The target is a tail assembly chaperone from a tailed phage (Caudoviricetes), or possibly one domain of it. The site of interest is a mostly helical stretch in the C-terminal half of the chain, and the binder is a 112-residue nanobody.

Target sequence: MSRNIENDHPFTQDEIDYLLSRSGGEAIVKANRRDFPEKTEASKDEGHKESHSAELDPDIVEFVKGLEKGAVDAELEKLEIETQATELKEKKLELAKALQAKRDAE

Starting nanobody: EVQLVESGGGLVQAGGSLRLSCVASGINVSNSMLAWYRQPPGNERDWVATIFKSLTAYADSVKGRFTVSRDNAKNTLYLQMNSLEPEDTATYYCWDYDNDIWGQGTLVTVSS

The two are predicted to dock like this:
Amino acid sequence: MSRNIENDHPFTQDEIDYLLSRSGGEAIVKANRRDFPEKTEASKDEGHKESHSAELDPDIVEFVKGLEKGAVDAELEKLEIETQATELKEKKLELAKALQAKRDAE
Amino acid sequence: EVQLVESGGGLVQAGGSLRLSCVASGINVSNSMLAWYRQPPGNERDWVATIFKSLTAYADSVKGRFTVSRDNAKNTLYLQMNSLEPEDTATYYCWDYDNDIWGQGTLVTVSS
Repeated sequence: MSRNIENDHPFTQDEIDYLLSRSGGEAIVKANRRDFPEKTEASKDEGHKESHSAELDPDIVEFVKGLEKGAVDAELEKLEIETQATELKEKKLELAKALQAKRDAE
Repeated sequence: EVQLVESGGGLVQAGGSLRLSCVASGINVSNSMLAWYRQPPGNERDWVATIFKSLTAYADSVKGRFTVSRDNAKNTLYLQMNSLEPEDTATYYCWDYDNDIWGQGTLVTVSS
């Protein structure tokens, strides 16, 4: 079963292992390491990463992943989030961050 | 085997209210990502609302008028529809995301 892995975060070791087991995956991993020169897996130091939402609750992530494009656009509009993102995955990340921030503020 | 059965559709006057039910078997609605879709006559199926655990999302066209909920004891998903408009006329379907299973649909007709 293929996995949908986007180059919008530092890859975890599990993601790297998956990609390297497939044809063409090394180029994708190499691009990710170039674009995210810090650690690319969940092997964590105490460093803080503000550009990625490592603190997203799993139920929020799963919910957002299951939403169709129209639903994602509607929720971003409801939350009054203006996004420059054109890719659905980037919009989903923004929505997930917003939902997490709303939950954290409660 | 996963089954979803919608009910509660009918004829209602504009401004009225209606509650649709979707009884599930083979899944637990408490831990399932479930959605309502609708298909207006002669048109494509449109997303209406999604629920997963405590999270809900709504299409702009129904926001503030429709509420999705569930009763875990009855394993049933609900769609409360208020302030109905003729444009809400459609066959309404419930959908289980994980299994890609649809119900048979229930027809809602809103007359002006």

Numbering runs sequentially along each chain, with no antibody scheme. The site spans target D59 to K78, mixing charged side chains with hydrophobic ones and a glycine. All structures and binding effects here are computed, and only experiments could confirm them. Each round mutates the best design so far, called the reference, and is compared with it.

Round 1 makes L55→Y in the nanobody's CDR2. The starting design has no reliable placement on the target, so the leucine has no known partners. The variant is a poorer predicted binder and is dropped. It has no dependable pose either, which leaves no contacts to explain the result.

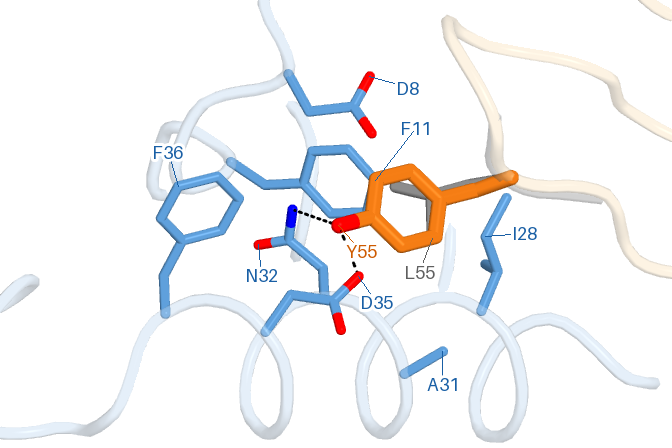
L55→Y near target F11, I28 and F36, with the old binder laid onto the new pose, the old side chain gray, the new one orange and target residues blue. The close-ups each come from a single predicted structure, whose polar contacts are dashed; some don't hold up in repeat predictions, and the text doesn't count them.

Round 2 changes two CDR2 neighbours, A57→Y and Y58→R, neither with established contacts. Together they give a poorer predicted binder. The added bulk and positive charge leave the placement uncertain, and the start remains the reference.

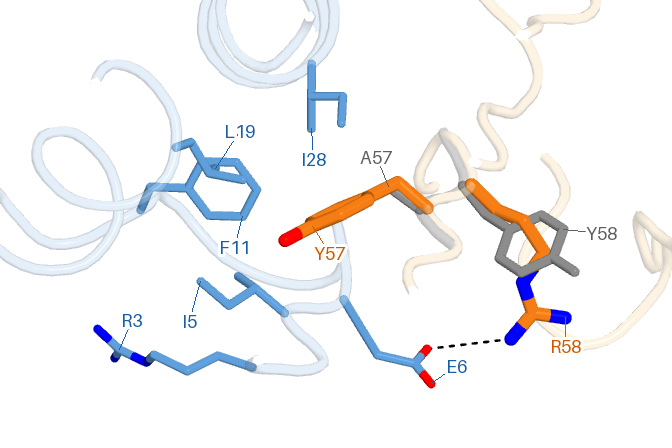
A57→Y and Y58→R near target R3, E6 and F11, with the old binder laid onto the new pose.

Round 3 combines L55→R with Y97→V in CDR3, where the old contacts are likewise unknown. This is a poorer predicted binder, still without a settled pose, so the effects of the new charge and the lost ring cannot be separated.

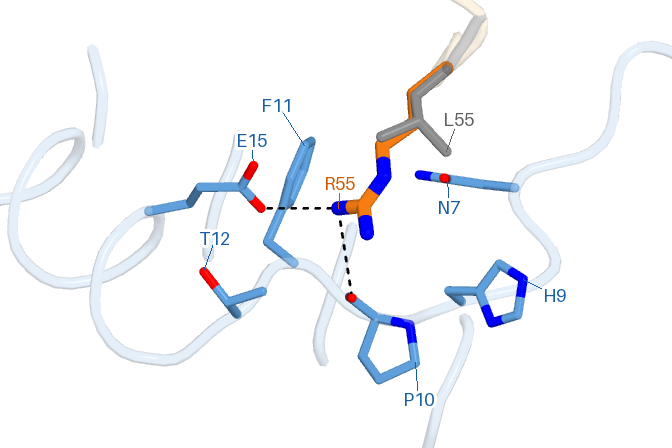
L55→R near target H9, F11 and E15, with the old binder laid onto the new pose.

In round 4, L55→Y returns alongside T50→R, another CDR2 position without defined partners. The pair makes a poorer predicted binder. Although the target is rich in acidic residues, adding arginine does not yield a credible complex.

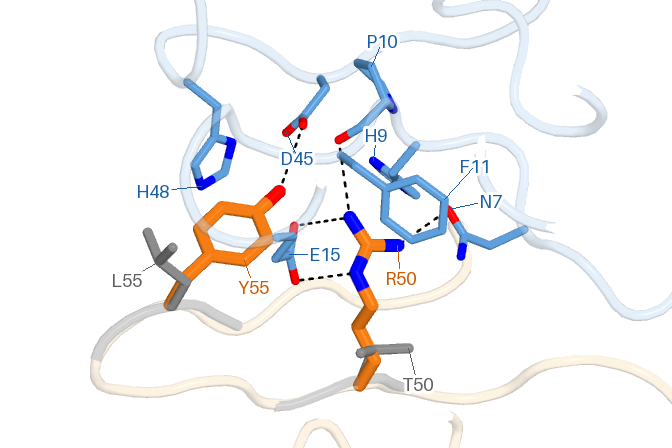
L55→Y and T50→R near target F11, E15 and D45, with the old binder laid onto the new pose.

Round 5 enlarges the still unplaced CDR3 tyrosine with Y97→W alone. The result is a poorer predicted binder, and the pose is too uncertain to say why.

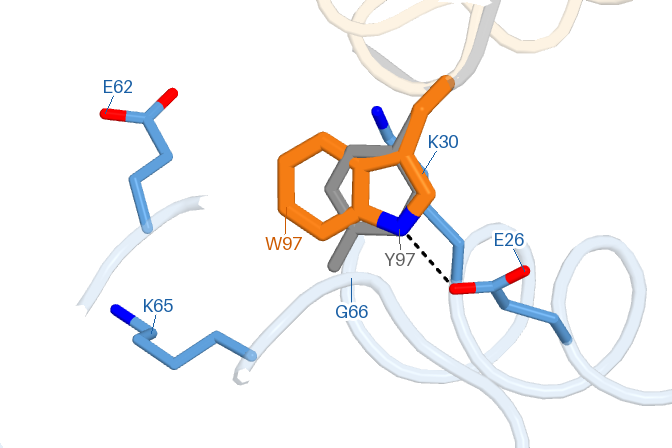
Y97→W near target E62, K65 and G66, with the old binder laid onto the new pose.

Round 6 pairs Y97→W with F52→I in CDR2, replacing two aromatics whose partners are undetermined. It too is a poorer predicted binder with no trustworthy placement, and the start stays.

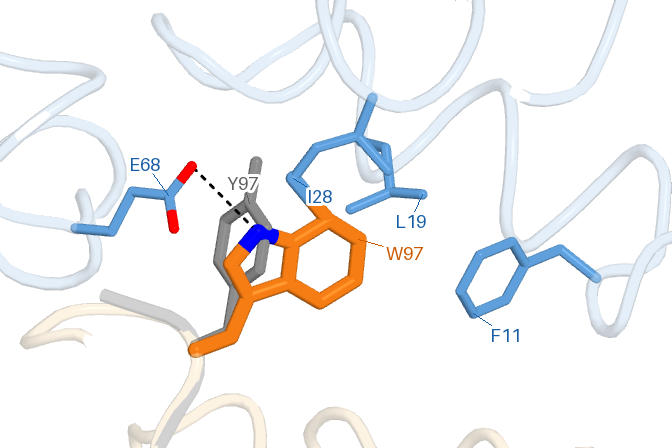
Y97→W near target F11, L19, I28 and E68, with the old binder laid onto the new pose.

Round 7 moves to CDR1 with N31→T and M33→N, again with no old contacts to go on. This design is a much better predicted binder and becomes the reference. It settles on the target, with nanobody N33 hydrogen bonding to the backbone of target E62, while T31 makes no lasting contact. A short amide can form a directional bond to the main chain far more readily than methionine can. That makes N33 the plausible contributor, though T31 could help by shaping the loop.

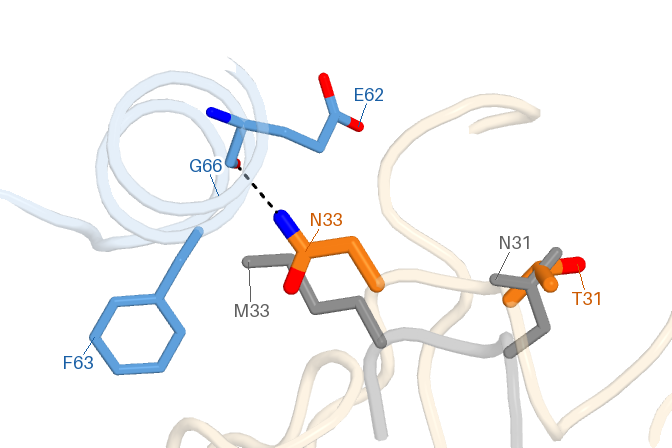
M33→N and N31→T with target E62, F63 and G66.

Round 8 makes D98→H in CDR3, where the aspartate sits close to the negative charge of target E62. The variant is a better predicted binder and is carried forward. H98 has no persistent contact with the target, so the gain probably comes from removing repulsion. A mutation can help without adding a bond.

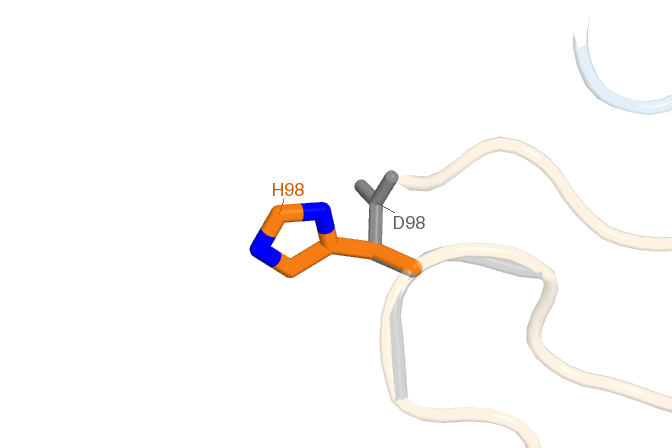
D98→H, with the old binder laid onto the new pose and no target residue near enough to draw.

Round 9 tries F52→Y and Y97→I. Nanobody F52 rests against target D59, E62 and F63, while Y97 covers target E62, K65 and G66. The combination is a poorer predicted binder and is set aside. Y52 keeps the same partners and nanobody A57 picks up target F63, but I97 reaches only G66. Lost coverage at 97 is a likely cost, although the extra hydroxyl at 52 may also matter.

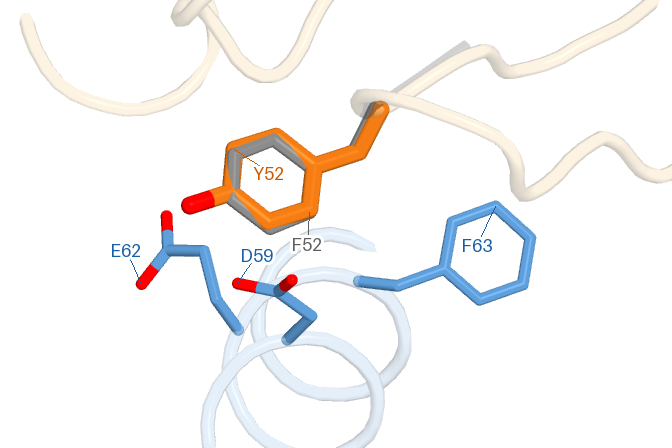
F52→Y with target D59, E62 and F63.

Round 10 combines L55→I with Y97→W. The leucine lies against target I60 and F63, and the tyrosine spans target E62, K65 and G66. The outcome is a much poorer predicted binder, so the reference stands. Yet I55 keeps its partners and adds D59, and W97 keeps its own and hydrogen bonds to the K65 backbone. Nanobody W47 and A57 also gain contact with target L67 and F63, respectively. These contacts do not explain the loss, and either mutation could be responsible.

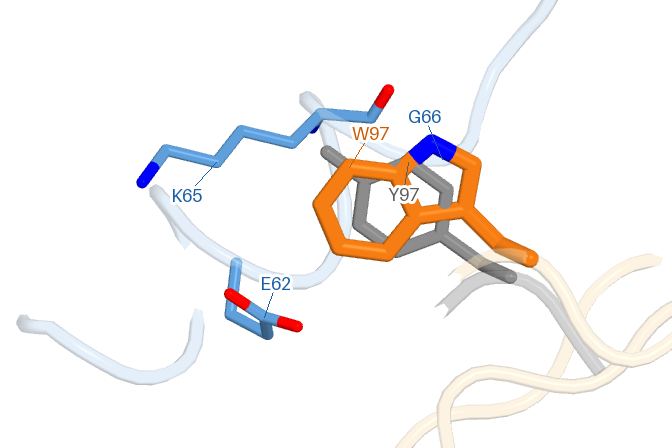
Y97→W with target E62, K65 and G66.

Round 11 makes T56→I and Y58→W in CDR2. T56 only grazes target F63, and Y58 hydrogen bonds through its backbone to target K78. The variant is a comparable predicted binder, and the reference is kept. The pose shifts, but both interactions persist. That seems reasonable, since one is marginal and the other uses main-chain atoms that tryptophan also has.

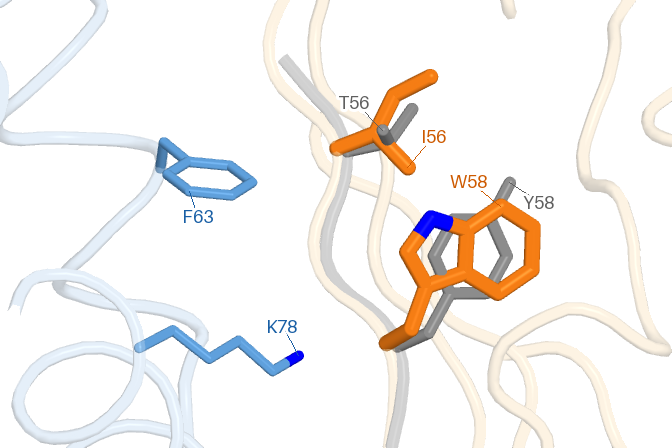
T56→I and Y58→W with target F63 and K78, with the old binder laid onto the new pose.

Round 12 brings N33→Q and H98→N. Nanobody N33 touches target E62 and bonds to its backbone, whereas H98 has no regular partner. The double mutant is a poorer predicted binder and is not kept. Q33 moves both its bond and its packing to target F63, and N98 just brushes E62. Nanobody Y97 loses E62, while A57 gains F63. Glutamine's extra carbon may put the amide out of register, but the change at 98 clouds that reading.

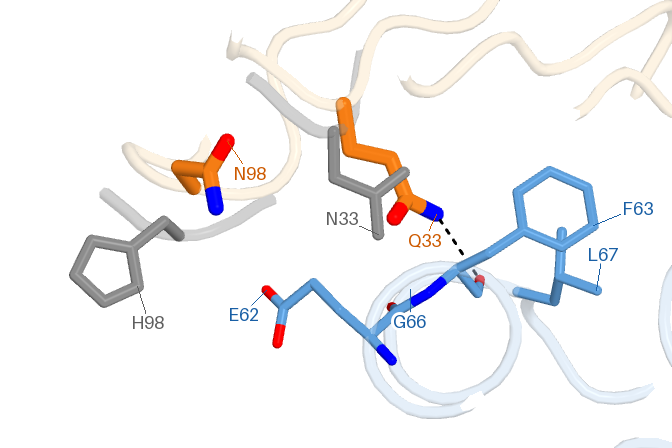
N33→Q and H98→N with target E62, F63, G66 and L67.

Round 13 introduces K53→Y and Y97→E. K53, in CDR2, lies against target D59 and forms a salt bridge with it, and Y97 covers target E62, K65 and G66. This is a much poorer predicted binder and is discarded. No reliable pose survives. Tyrosine cannot make the salt bridge, and glutamate would replace a ring with a negative charge near target E62, so either change could plausibly undo the interface.

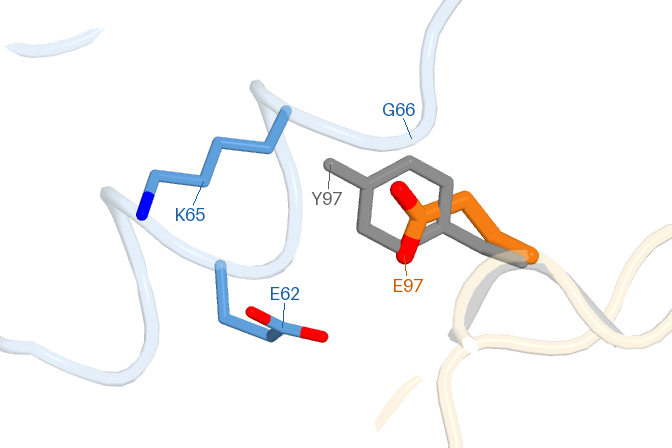
Y97→E with target E62, K65 and G66, with the variant laid onto the earlier design's pose.

Round 14 makes T50→N and D100→N. Nanobody T50 sits against target F63 and L67, while D100 in CDR3 has no stable contact. The pair gives a better predicted binder, which becomes the reference. N50 keeps the threonine's partners and adds a hydrogen bond to the backbone of target G66, where the lack of a side chain should ease access. Elsewhere, nanobody Y37 bonds to target E68, A57 meets F63 and W95 meets G66. N100 stays out of contact, but shedding a negative charge may help against this acidic surface, so the credit cannot be divided.

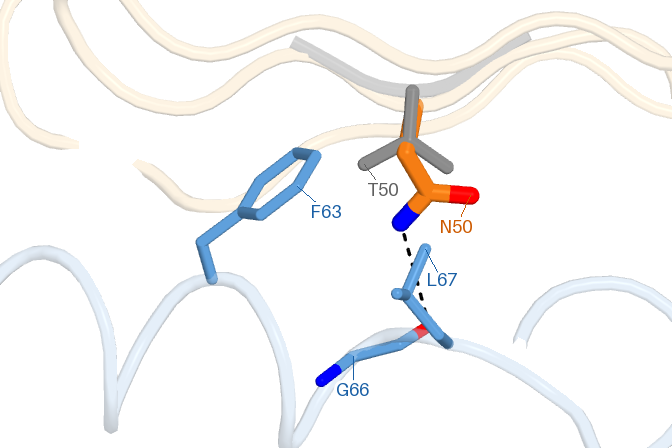
T50→N with target F63, G66 and L67.

Round 15 combines N33→Q with the reversion N50→T. The two asparagines bond to the backbone of target E62 and G66, respectively. The variant is a much poorer predicted binder and is dropped. Q33 again shifts to F63, and T50 still touches F63 and L67 but has no bond to G66. Nanobody Y58 and D60 lose their links to target K78, and W95 loses G66, although H98 gains a hydrogen bond to E62. The spread of these losses suggests that the asparagines together help position the whole binder.

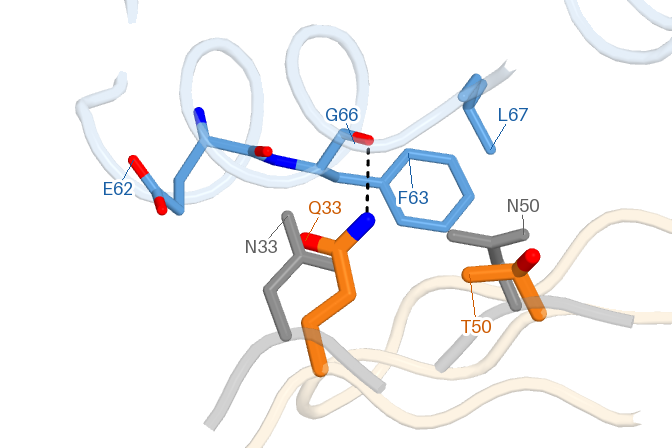
N33→Q and N50→T with target E62, F63, G66 and L67.

Round 16 makes Y97→S alone, removing the ring that lies across target E62, K65 and G66. It is a poorer predicted binder, and the reference is unchanged. Serine only skims G66 and nanobody W95 loses that residue, while N33 gains a bond to the target F63 backbone. This single mutation supports the idea that tyrosine's coverage matters. Size alone is unlikely to be the rule, since no tryptophan variant here improves on its reference.

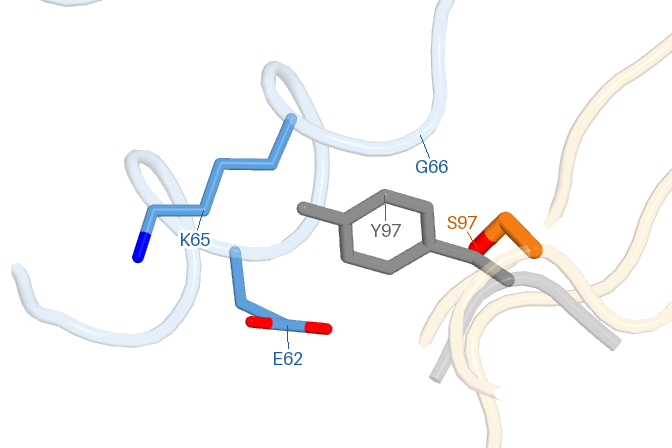
Y97→S with target E62, K65 and G66.

The best design overall comes from round 14 and carries N31→T, M33→N, T50→N, D98→H and D100→N. It is a much better predicted binder than the start, with a confidently modelled interface.

Final nanobody: EVQLVESGGGLVQAGGSLRLSCVASGINVSTSNLAWYRQPPGNERDWVANIFKSLTAYADSVKGRFTVSRDNAKNTLYLQMNSLEPEDTATYYCWDYHNNIWGQGTLVTVSS

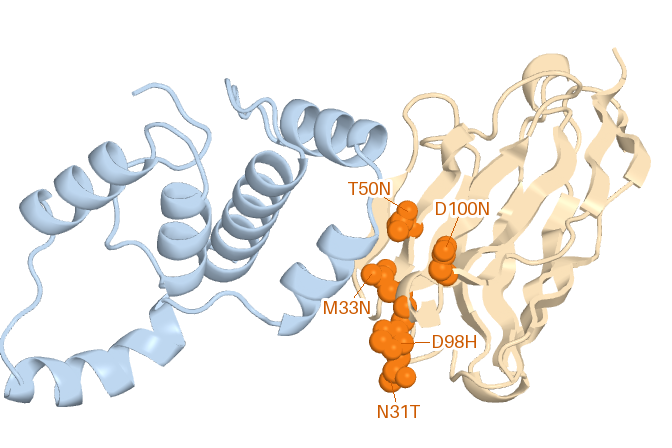
The whole final complex, with the target pale blue, the binder pale orange and side chains that differ from the start as orange spheres.

For this target, the predictions favor short amides at nanobody 33 and 50, bonding to the backbone of target E62 and G66. Around them, nanobody F52, L55 and A57 enclose target F63, tyrosine at 97 covers target E62, K65 and G66, and W95 also rests on G66. Nanobody K53 supplies a positive partner for target D59. The framework contributes too, with Y37 and W47 meeting target E68, and D60 joining the backbone of CDR2 residue 58 in holding target K78. Positions 56 and 58 appear to tolerate other side chains.

The predictions argue against an acid at nanobody 98, next to target E62, and against shrinking Y97 to serine. With less certainty, because the mutations come in pairs, they also disfavor lengthening N33, giving up N50 or K53, and changing F52 or L55 even to similar residues.